A nanobody against a DUF4123 domain-containing protein from Xanthomonas oryzae

Target sequence: MDMAIADTAPQAMEHGQIQRTCAWIFSNAPVGELARHLATTAIARHLPSHKARWLRYYDPLVADLFWQACAPEQLAYFLRDIACLAYIDRWQTLQVVRPPDSCVPAAALPATAWERLDGIGALNQAWARARCAGMDIAPAQFSAAAAAVQHGCRQGVRPGPGLDLFAWQAVHLGPGFYRHRQVQALLEQVSAGEDYTELANQVDDAHWQGIAMETGKFLAPSTQERMTP

Starting nanobody, numbered sequentially like the target: QVQLQESGGGLVQPGGSLRLSCAASGSISSANIMGWYRQAPGKQREQVATILSNGSANYADSVKGRFTISRDNAKNTVYLQMNSLKPEDTAVYYCNAERFTFRLRLTDSWGQGTQVTVSS

Computed backbone of the complex, before any changes:
């Protein structure tokens, strides 16, 4: 079994920077065939825009969200001829992804997976800012924040400042913040075409503080996500 | 309104020690970042030490090993323990506190300063 190794310098994460990342791939395939597979599968058609997109699923800042978005069919496709893929996640924990035992491969990511993946940039900015602010984010909290950002995307929160703010609030207020009645009212306006950044900025910090105090009363975003589709 | 109240400055001989305290109140009472800066006559204000709410600290090279920053989150107070003081440490020491709002804004406040004089 041949192994391909890449490494990450841990120093970048100490200042809110996200470390360059490494993955280990265990395979019987020759390195050249493995390299072509990785290059081929790293490019996918983005369903919402129909443009080619880079899927950096070997980057730990992408991997933890990407592999969670994959059904067994995508795992079978991306891990074709790969015994397992290992990486060090943003919590410095070794993660291992394996192909399923038996499954028909499918390359296409569904629209719901793309909603989650399109939020990665905003989530990584929120992560970096939280680290700079001395906020320790547990894996389950970050996963729930990712689900919250996916919900915001579905409601029409657009990439850019609005989604960056929404992701920050999912981390800082809590991943269930969007269930608060006042945030639901904002999201209804977003669904009607309004800009989330403008709406959220009209709510002053005292009102946001009140929302934060009440946020622990709502169900986790993973429960909300299952109720949507 | 935010108030930062520094205390603990004074006159000390070289090699001596002082402990500065800074309590924050008002809207900055849950600061994400607290720290100490200093300004000597005729010089620009410089960072001395900062500390995050999780206890992670960062120090200027000139004070590493001699100064220790700490915080008490329940009292919203930051401390600077200054040991092995040198004449070069003579300055007005300012407390600073920074908070990220829920609207992704960074706000900050400064204290009035406390004089530290290290004289032979």
């Amino acid at each position: 079994m041949d192994m391909a190794i890449a490494d990450t310098a841990p120093q970048a994460m100490e200042h809110g920077q996200i470390q360059r990342t490494c993955a280990w791939i265990f395979s019987n395939a020759p390195v050249g065939e493995l390299a072509r597979h990785l290059a081929t599968t790293a490019i996918a058609r983005h369903l919402p825009s129909h443009k080619a997109r880079w899927l950096r699923y070997y980057d730990p800042l992408v991997a933890d969200l990407f592999w969670q978005a994959c059904a067994p069919e995508q795992l079978a496709y991306f891990l074709r001829d790969i015994a397992c893929l290992a990486y060090i996640d943003r919590w410095q924990t070794l993660q291992v992804v394996r192909p399923p035992d038996s499954c028909v491969p499918a390359a296409a990511l569904p629209a719901t997976a793309w909603e989650r993946l399109d939020g990665i940039g905003a989530l990584n900015q929120a992560w970096a800012r939280a680290r700079c602010a001395g906020m320790d984010i547990a894996p389950a909290q970050f996963s729930a924040a990712a689900a919250a950002v996916q919900h915001g995307c579905r409601q029409g929160v657009r990439p850019g400042p609005g989604l960056d703010l929404f992701a920050w609030q999912a981390v800082h207020l809590g991943p269930g913040f969007y269930r608060h009645r006042q945030v639901q009212a904002l999201l209804e306006q977003v669904s009607a075409g309004e800009d989330y950044t403008e709406l959220a900025n009209q709510v002053d910090d005292a009102h946001w503080q009140g929302i934060a105090m009440e946020t622990g009363k709502f169900l986790a975003p993973s429960t909300q996500e299952r109720m949507t589709p | 309104q935010v108030q930062l109240q520094e205390s603990g400055g004074g006159l000390v001989q070289p090699g001596g020690s002082l402990r500065l305290s800074c309590a924050a109140s008002g809207s900055i009472s849950s600061a994400n970042i607290m720290g100490w800066y200093r300004q000597a006559p005729g010089k620009q204000r410089e960072q001395v030490a900062t500390i995050l709410s999780n206890g992670s600290a960062n120090y200027a090279d000139s004070v590493k090993g001699r100064f220790t920053i700490s915080r008490d989150n329940a009292k919203n107070t930051v401390y600077l323990q200054m040991n092995s003081l040198k004449p070069e440490d003579t300055a007005v020491y300012y407390c600073n506190a920074e908070r990220f709002t829920f609207r992704l804004r960074l706000t900050d406040s400064w204290g009035q300063g406390t004089q530290v004089t290290v004289s032979s």

All structures and outcomes described here were computed, and none was measured by experiment.

The first trial combined S53Y in CDR2 with F100Y in CDR3, and the predicted interaction with the target was strengthened. S53 had hydrogen-bonded to the backbone of target A133 and G134, whereas Y53 made a backbone-to-backbone bond with A133. F100 had rested on target A133 and W168, with a backbone bond to H172; Y100 lay against R129 and W168, partners that suit an aromatic ring. Binder S29 and A31 gained contacts, while N32, L52 and T101 lost some. Neither replacement could be credited alone, and both entered the working design.

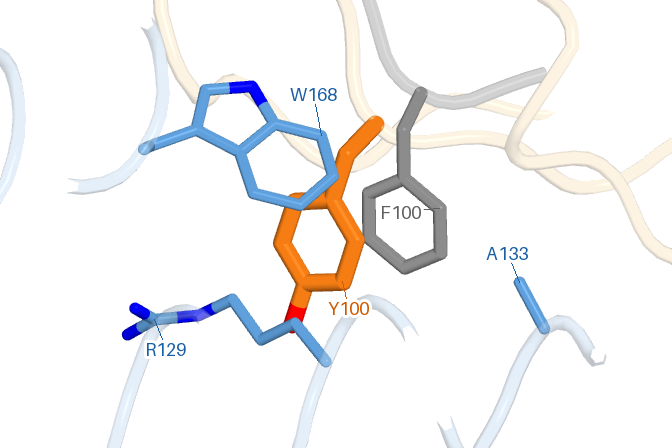
F100Y beside target R129, A133 and W168, with the old side chain gray, the new one orange and target residues blue. Throughout, dashed lines are the polar contacts of just the one model drawn; the description keeps to bonds found in a majority of the models.

With L52Y in CDR2, the binder was predicted to bind less readily. Leucine had sat against target A133 and G134, but tyrosine found no lasting contact. Binder Y53 and T101 gained packing, while S29 and A31 lost theirs. The larger ring probably fitted poorly against this stretch of small residues, and leucine stayed.

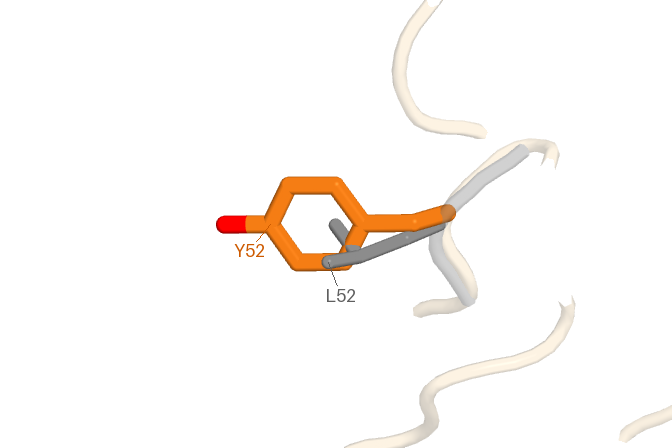
L52Y, with the old binder laid onto the new pose and no target residue near enough to draw.

As for A31V in CDR1 together with L104F in CDR3, the binder ended up with far worse predicted binding. A31 had touched target M135 and W168, and L104 had nestled against R129, D164, L165 and W168. The variant could not be placed reliably on the target. Both replacements added bulk, so crowding at either site was plausible, and neither was kept.

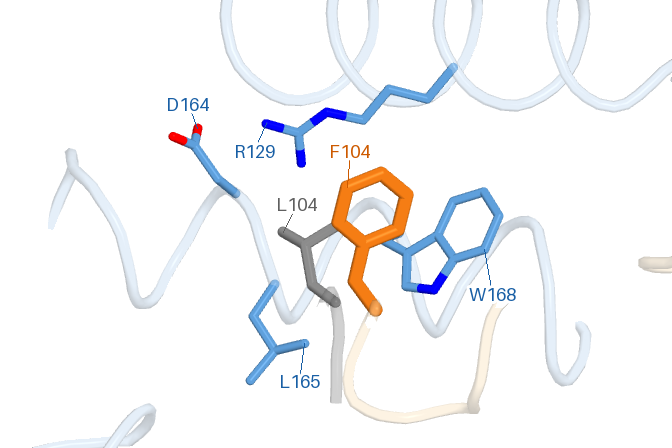
L104F with target R129, D164, L165 and W168.

In the N32S variant, changed in CDR1, the modelled interaction grew stronger. Asparagine and serine both only grazed target A133, and neighboring binder A31 lost its contact with M135. The contacts did not explain the gain. S32 joined the working design.

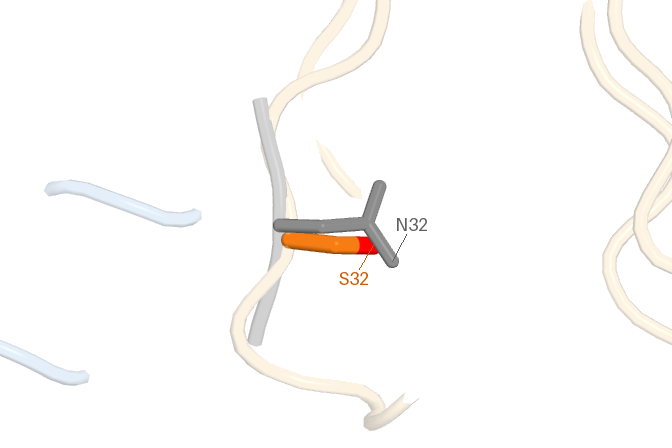
N32S, with no target residue near enough to draw.

After F102Y in CDR3, the binder was expected to bind much as before. Both residues made a backbone hydrogen bond to target Q169 and lay against H172, L173, W208 and Q209. Tyrosine added a hydrogen bond to Q209, and binder A31 gained contact with H172. The new bond may only have repaid the cost of taking a hydroxyl out of water. The working design retained F102.

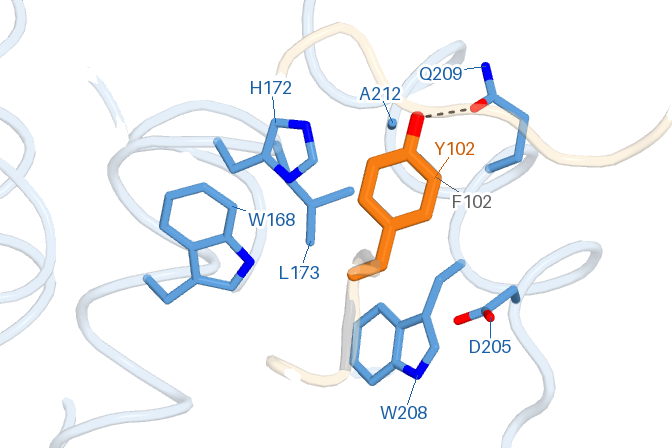
F102Y among target W168, H172, L173, D205, W208, Q209 and A212.

With A31G, the binder came out binding better in the prediction. Alanine had leaned on target W168, while glycine merely brushed A133 and M135. Since direct packing decreased, the benefit may have come from letting CDR1 settle differently, as glycine takes little room and permits more backbone conformations. G31 was carried forward.

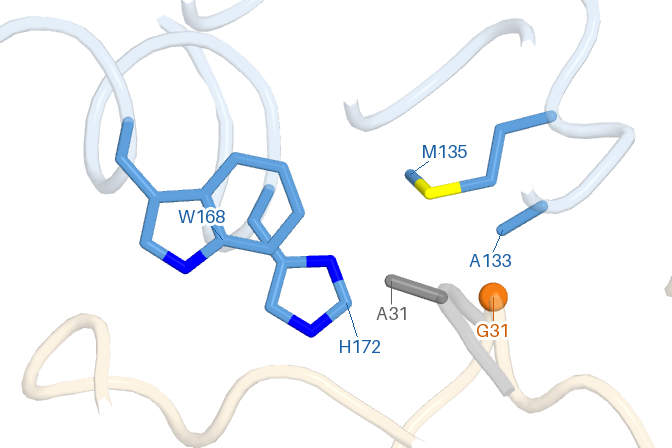
A31G near target A133, M135, W168 and H172.

The F102H replacement greatly weakened the predicted interaction. Phenylalanine had filled a site formed by target H172, L173, W208, Q209 and A212, and with histidine no dependable binding arrangement emerged. A smaller, more polar ring probably served this partly hydrophobic site less well than the six-membered rings of phenylalanine and tyrosine. F102 remained.

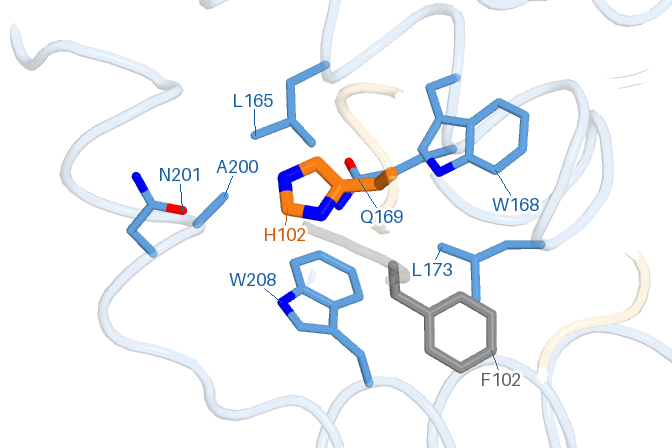
F102H laid onto the earlier design's pose, with target L165, W168, Q169, L173, A200, N201 and W208.

Carrying T101E in CDR3, the binder was predicted to bind far less readily. Threonine had made a backbone hydrogen bond to target W168 and rested against D205. The variant's position on the target was uncertain. Glutamate is longer and lacks threonine's branching near the backbone, so it may have disturbed the loop's fit, with repulsion from D205 a possible further cost. It was discarded.

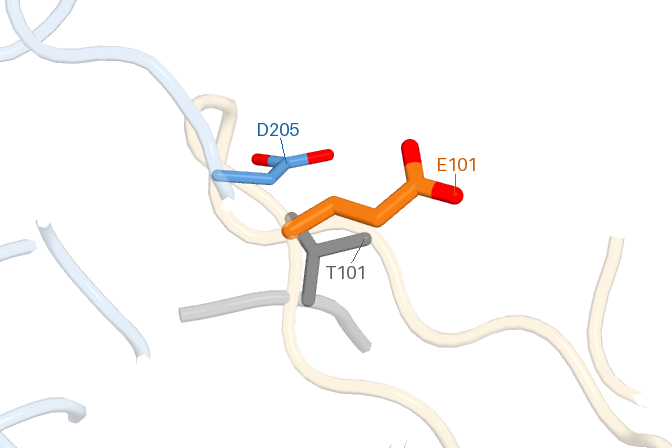
T101E beside target D205.

As for T101R, predicted binding also ended up far worse. Arginine might in principle have paired with target D205, but no trustworthy complex replaced the one in which threonine contacted W168 and D205. That opposite charges fared alike suggested that size or shape mattered more than charge here. Threonine was retained.

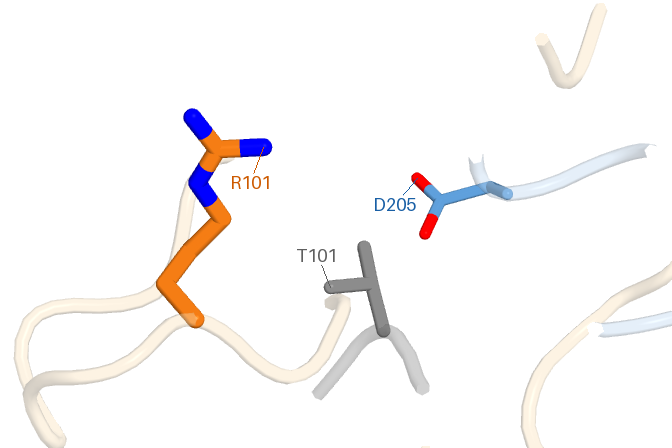
T101R laid onto the earlier design's pose, beside target D205.

In the variant combining E98R and F102Y, both in CDR3, the computed interaction was roughly preserved. Neither glutamate nor arginine at position 98 held a persistent contact with the target. Y102 kept the contacts of phenylalanine and again added a hydrogen bond to target Q209. Since F102Y alone had also changed little, the charge at 98 seemed unimportant. Neither replacement was adopted.

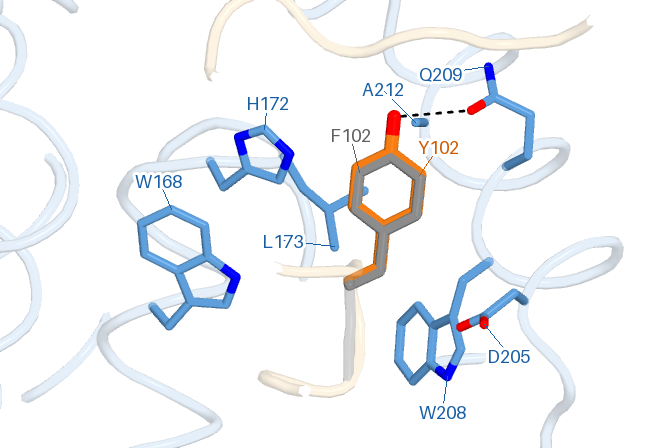
F102Y among target W168, H172, L173, D205, W208, Q209 and A212.

With R103W in CDR3, the binder was expected to engage the target much less readily. Arginine had formed a salt bridge with target D205, hydrogen-bonded to the backbone of N201, and lain along N201, D204 and W208. The variant had no well-defined placement. Tryptophan offers neither a positive charge nor arginine's flexible reach, which likely mattered beside this acidic patch, and R103 stayed.

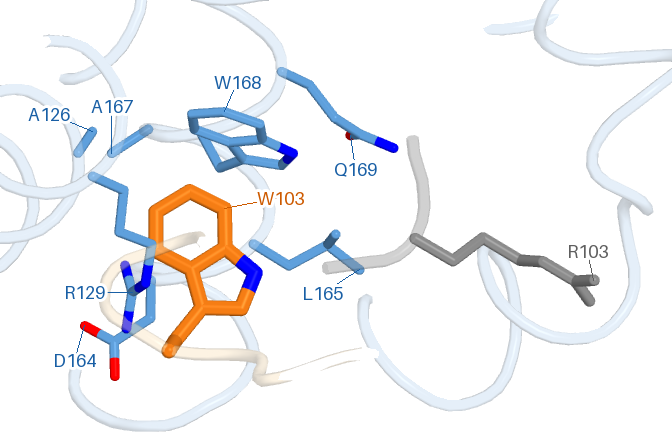
R103W laid onto the earlier design's pose, with target A126, R129, D164, L165, A167, W168 and Q169.

The F102W replacement left the binder with far worse modelled binding. Tryptophan kept the backbone bond to target Q169 and the packing against L173, W208 and Q209, but lost phenylalanine's contacts with H172 and A212. Its fused rings were probably too broad to seat in the same way, so more hydrophobic surface did not mean a better fit. Phenylalanine was kept.

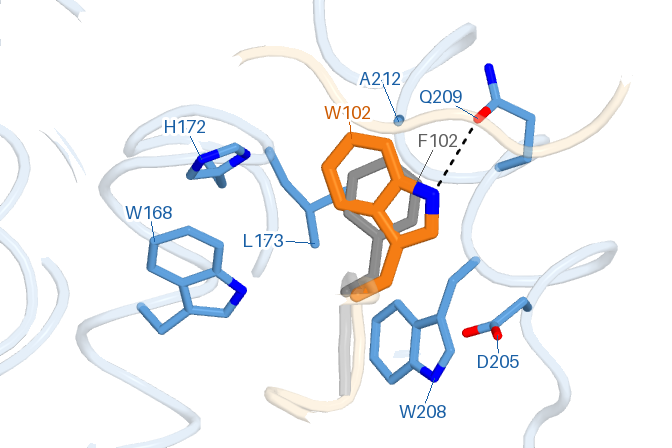
F102W among target W168, H172, L173, D205, W208, Q209 and A212.

In the T101W variant, the predicted interaction was severely weakened. Where threonine had contacted target W168 and D205, tryptophan yielded no credible bound structure. Acidic, basic and aromatic replacements had now all fared badly, and all were larger than threonine, pointing to limited room or a need for its particular shape. The working design was unchanged.

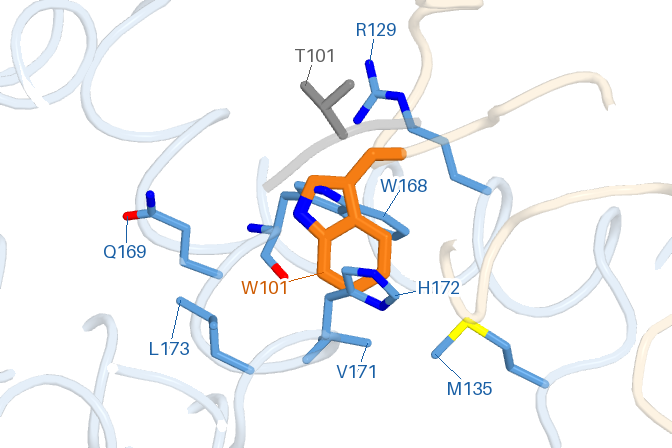
T101W laid onto the earlier design's pose, with target R129, M135, W168, Q169, V171, H172 and L173.

Given I33Y in CDR1 and R105Y in CDR3, the binder was predicted to bind far less readily. I33 had packed against target A133, while R105 had only skimmed N201. How the variant sat on the target was unresolved. A ring at 33 might have crowded A133, but the trial could not separate the replacements, and both were dropped.

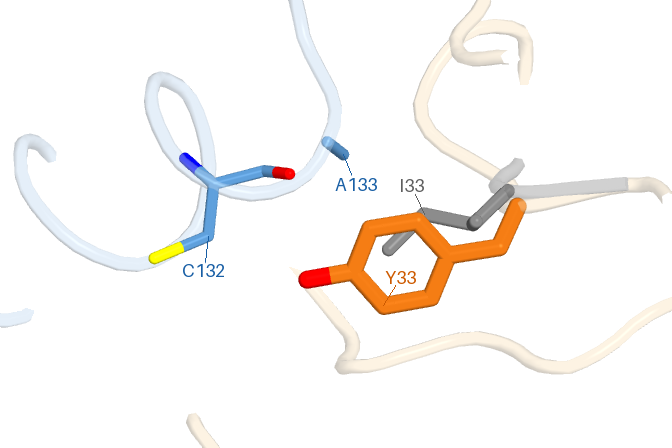
I33Y laid onto the earlier design's pose, beside target C132 and A133.

As for N54E in CDR2, the binder ended up with much poorer computed binding. Glutamate still touched target G134, but the backbone-to-backbone hydrogen bond that asparagine had made with it was lost. The loop may have shifted, and the new negative charge may have been unwelcome near target D136, to which N54 had hydrogen-bonded in the starting design. Asparagine stayed.

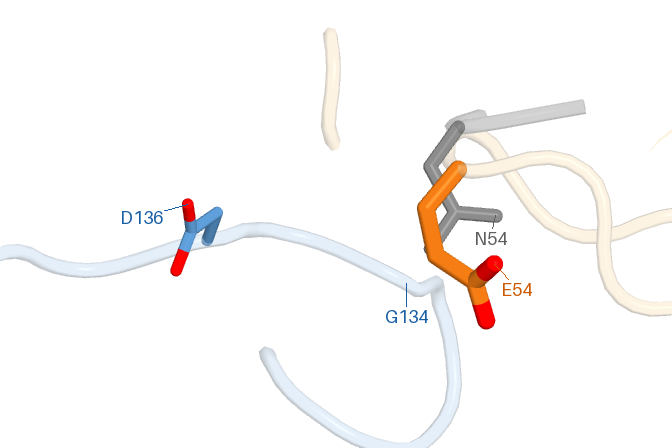
N54E near target G134 and D136.

The best design overall carried A31G, N32S, S53Y and F100Y. Its predicted binding was far better than that of the start, though confidence in the modelled interface was only moderate.

Final sequence: QVQLQESGGGLVQPGGSLRLSCAASGSISSGSIMGWYRQAPGKQREQVATILYNGSANYADSVKGRFTISRDNAKNTVYLQMNSLKPEDTAVYYCNAERYTFRLRLTDSWGQGTQVTVSS

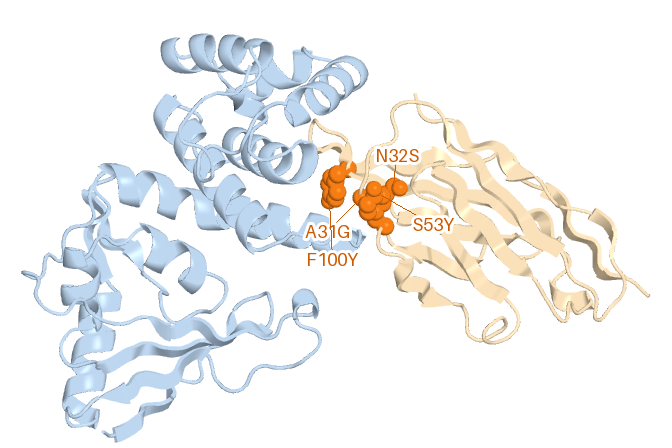
The whole final complex, with the target pale blue, the binder pale orange and the side chains that differ from the start as orange spheres.

For this target, the predictions favored an interface carried by binder positions 100 to 104, lying against a largely helical surface. Position 101 needed compact threonine beside target W168 and D205. Position 102 needed a six-membered aromatic ring against target H172, L173 and W208, with tyrosine about equal to phenylalanine. Position 103 favored arginine, paired with target D205. Y100 and L104 both covered target R129 and W168, although neither position was tested alone.

Alongside CDR3, the predictions favored binder L52 and N54 against the target stretch at A133 and G134, with Y53 supported only in combination with Y100. In CDR1 they favored small residues, glycine at 31 and serine at 32, while binder S29 and S30 hydrogen-bonded to target H172 in the final model. They argued against larger side chains at 101, histidine or tryptophan at 102, tryptophan at 103, tyrosine at 52 and glutamate at 54. The pairs A31V with L104F and I33Y with R105Y were also disfavored, without showing which member was responsible.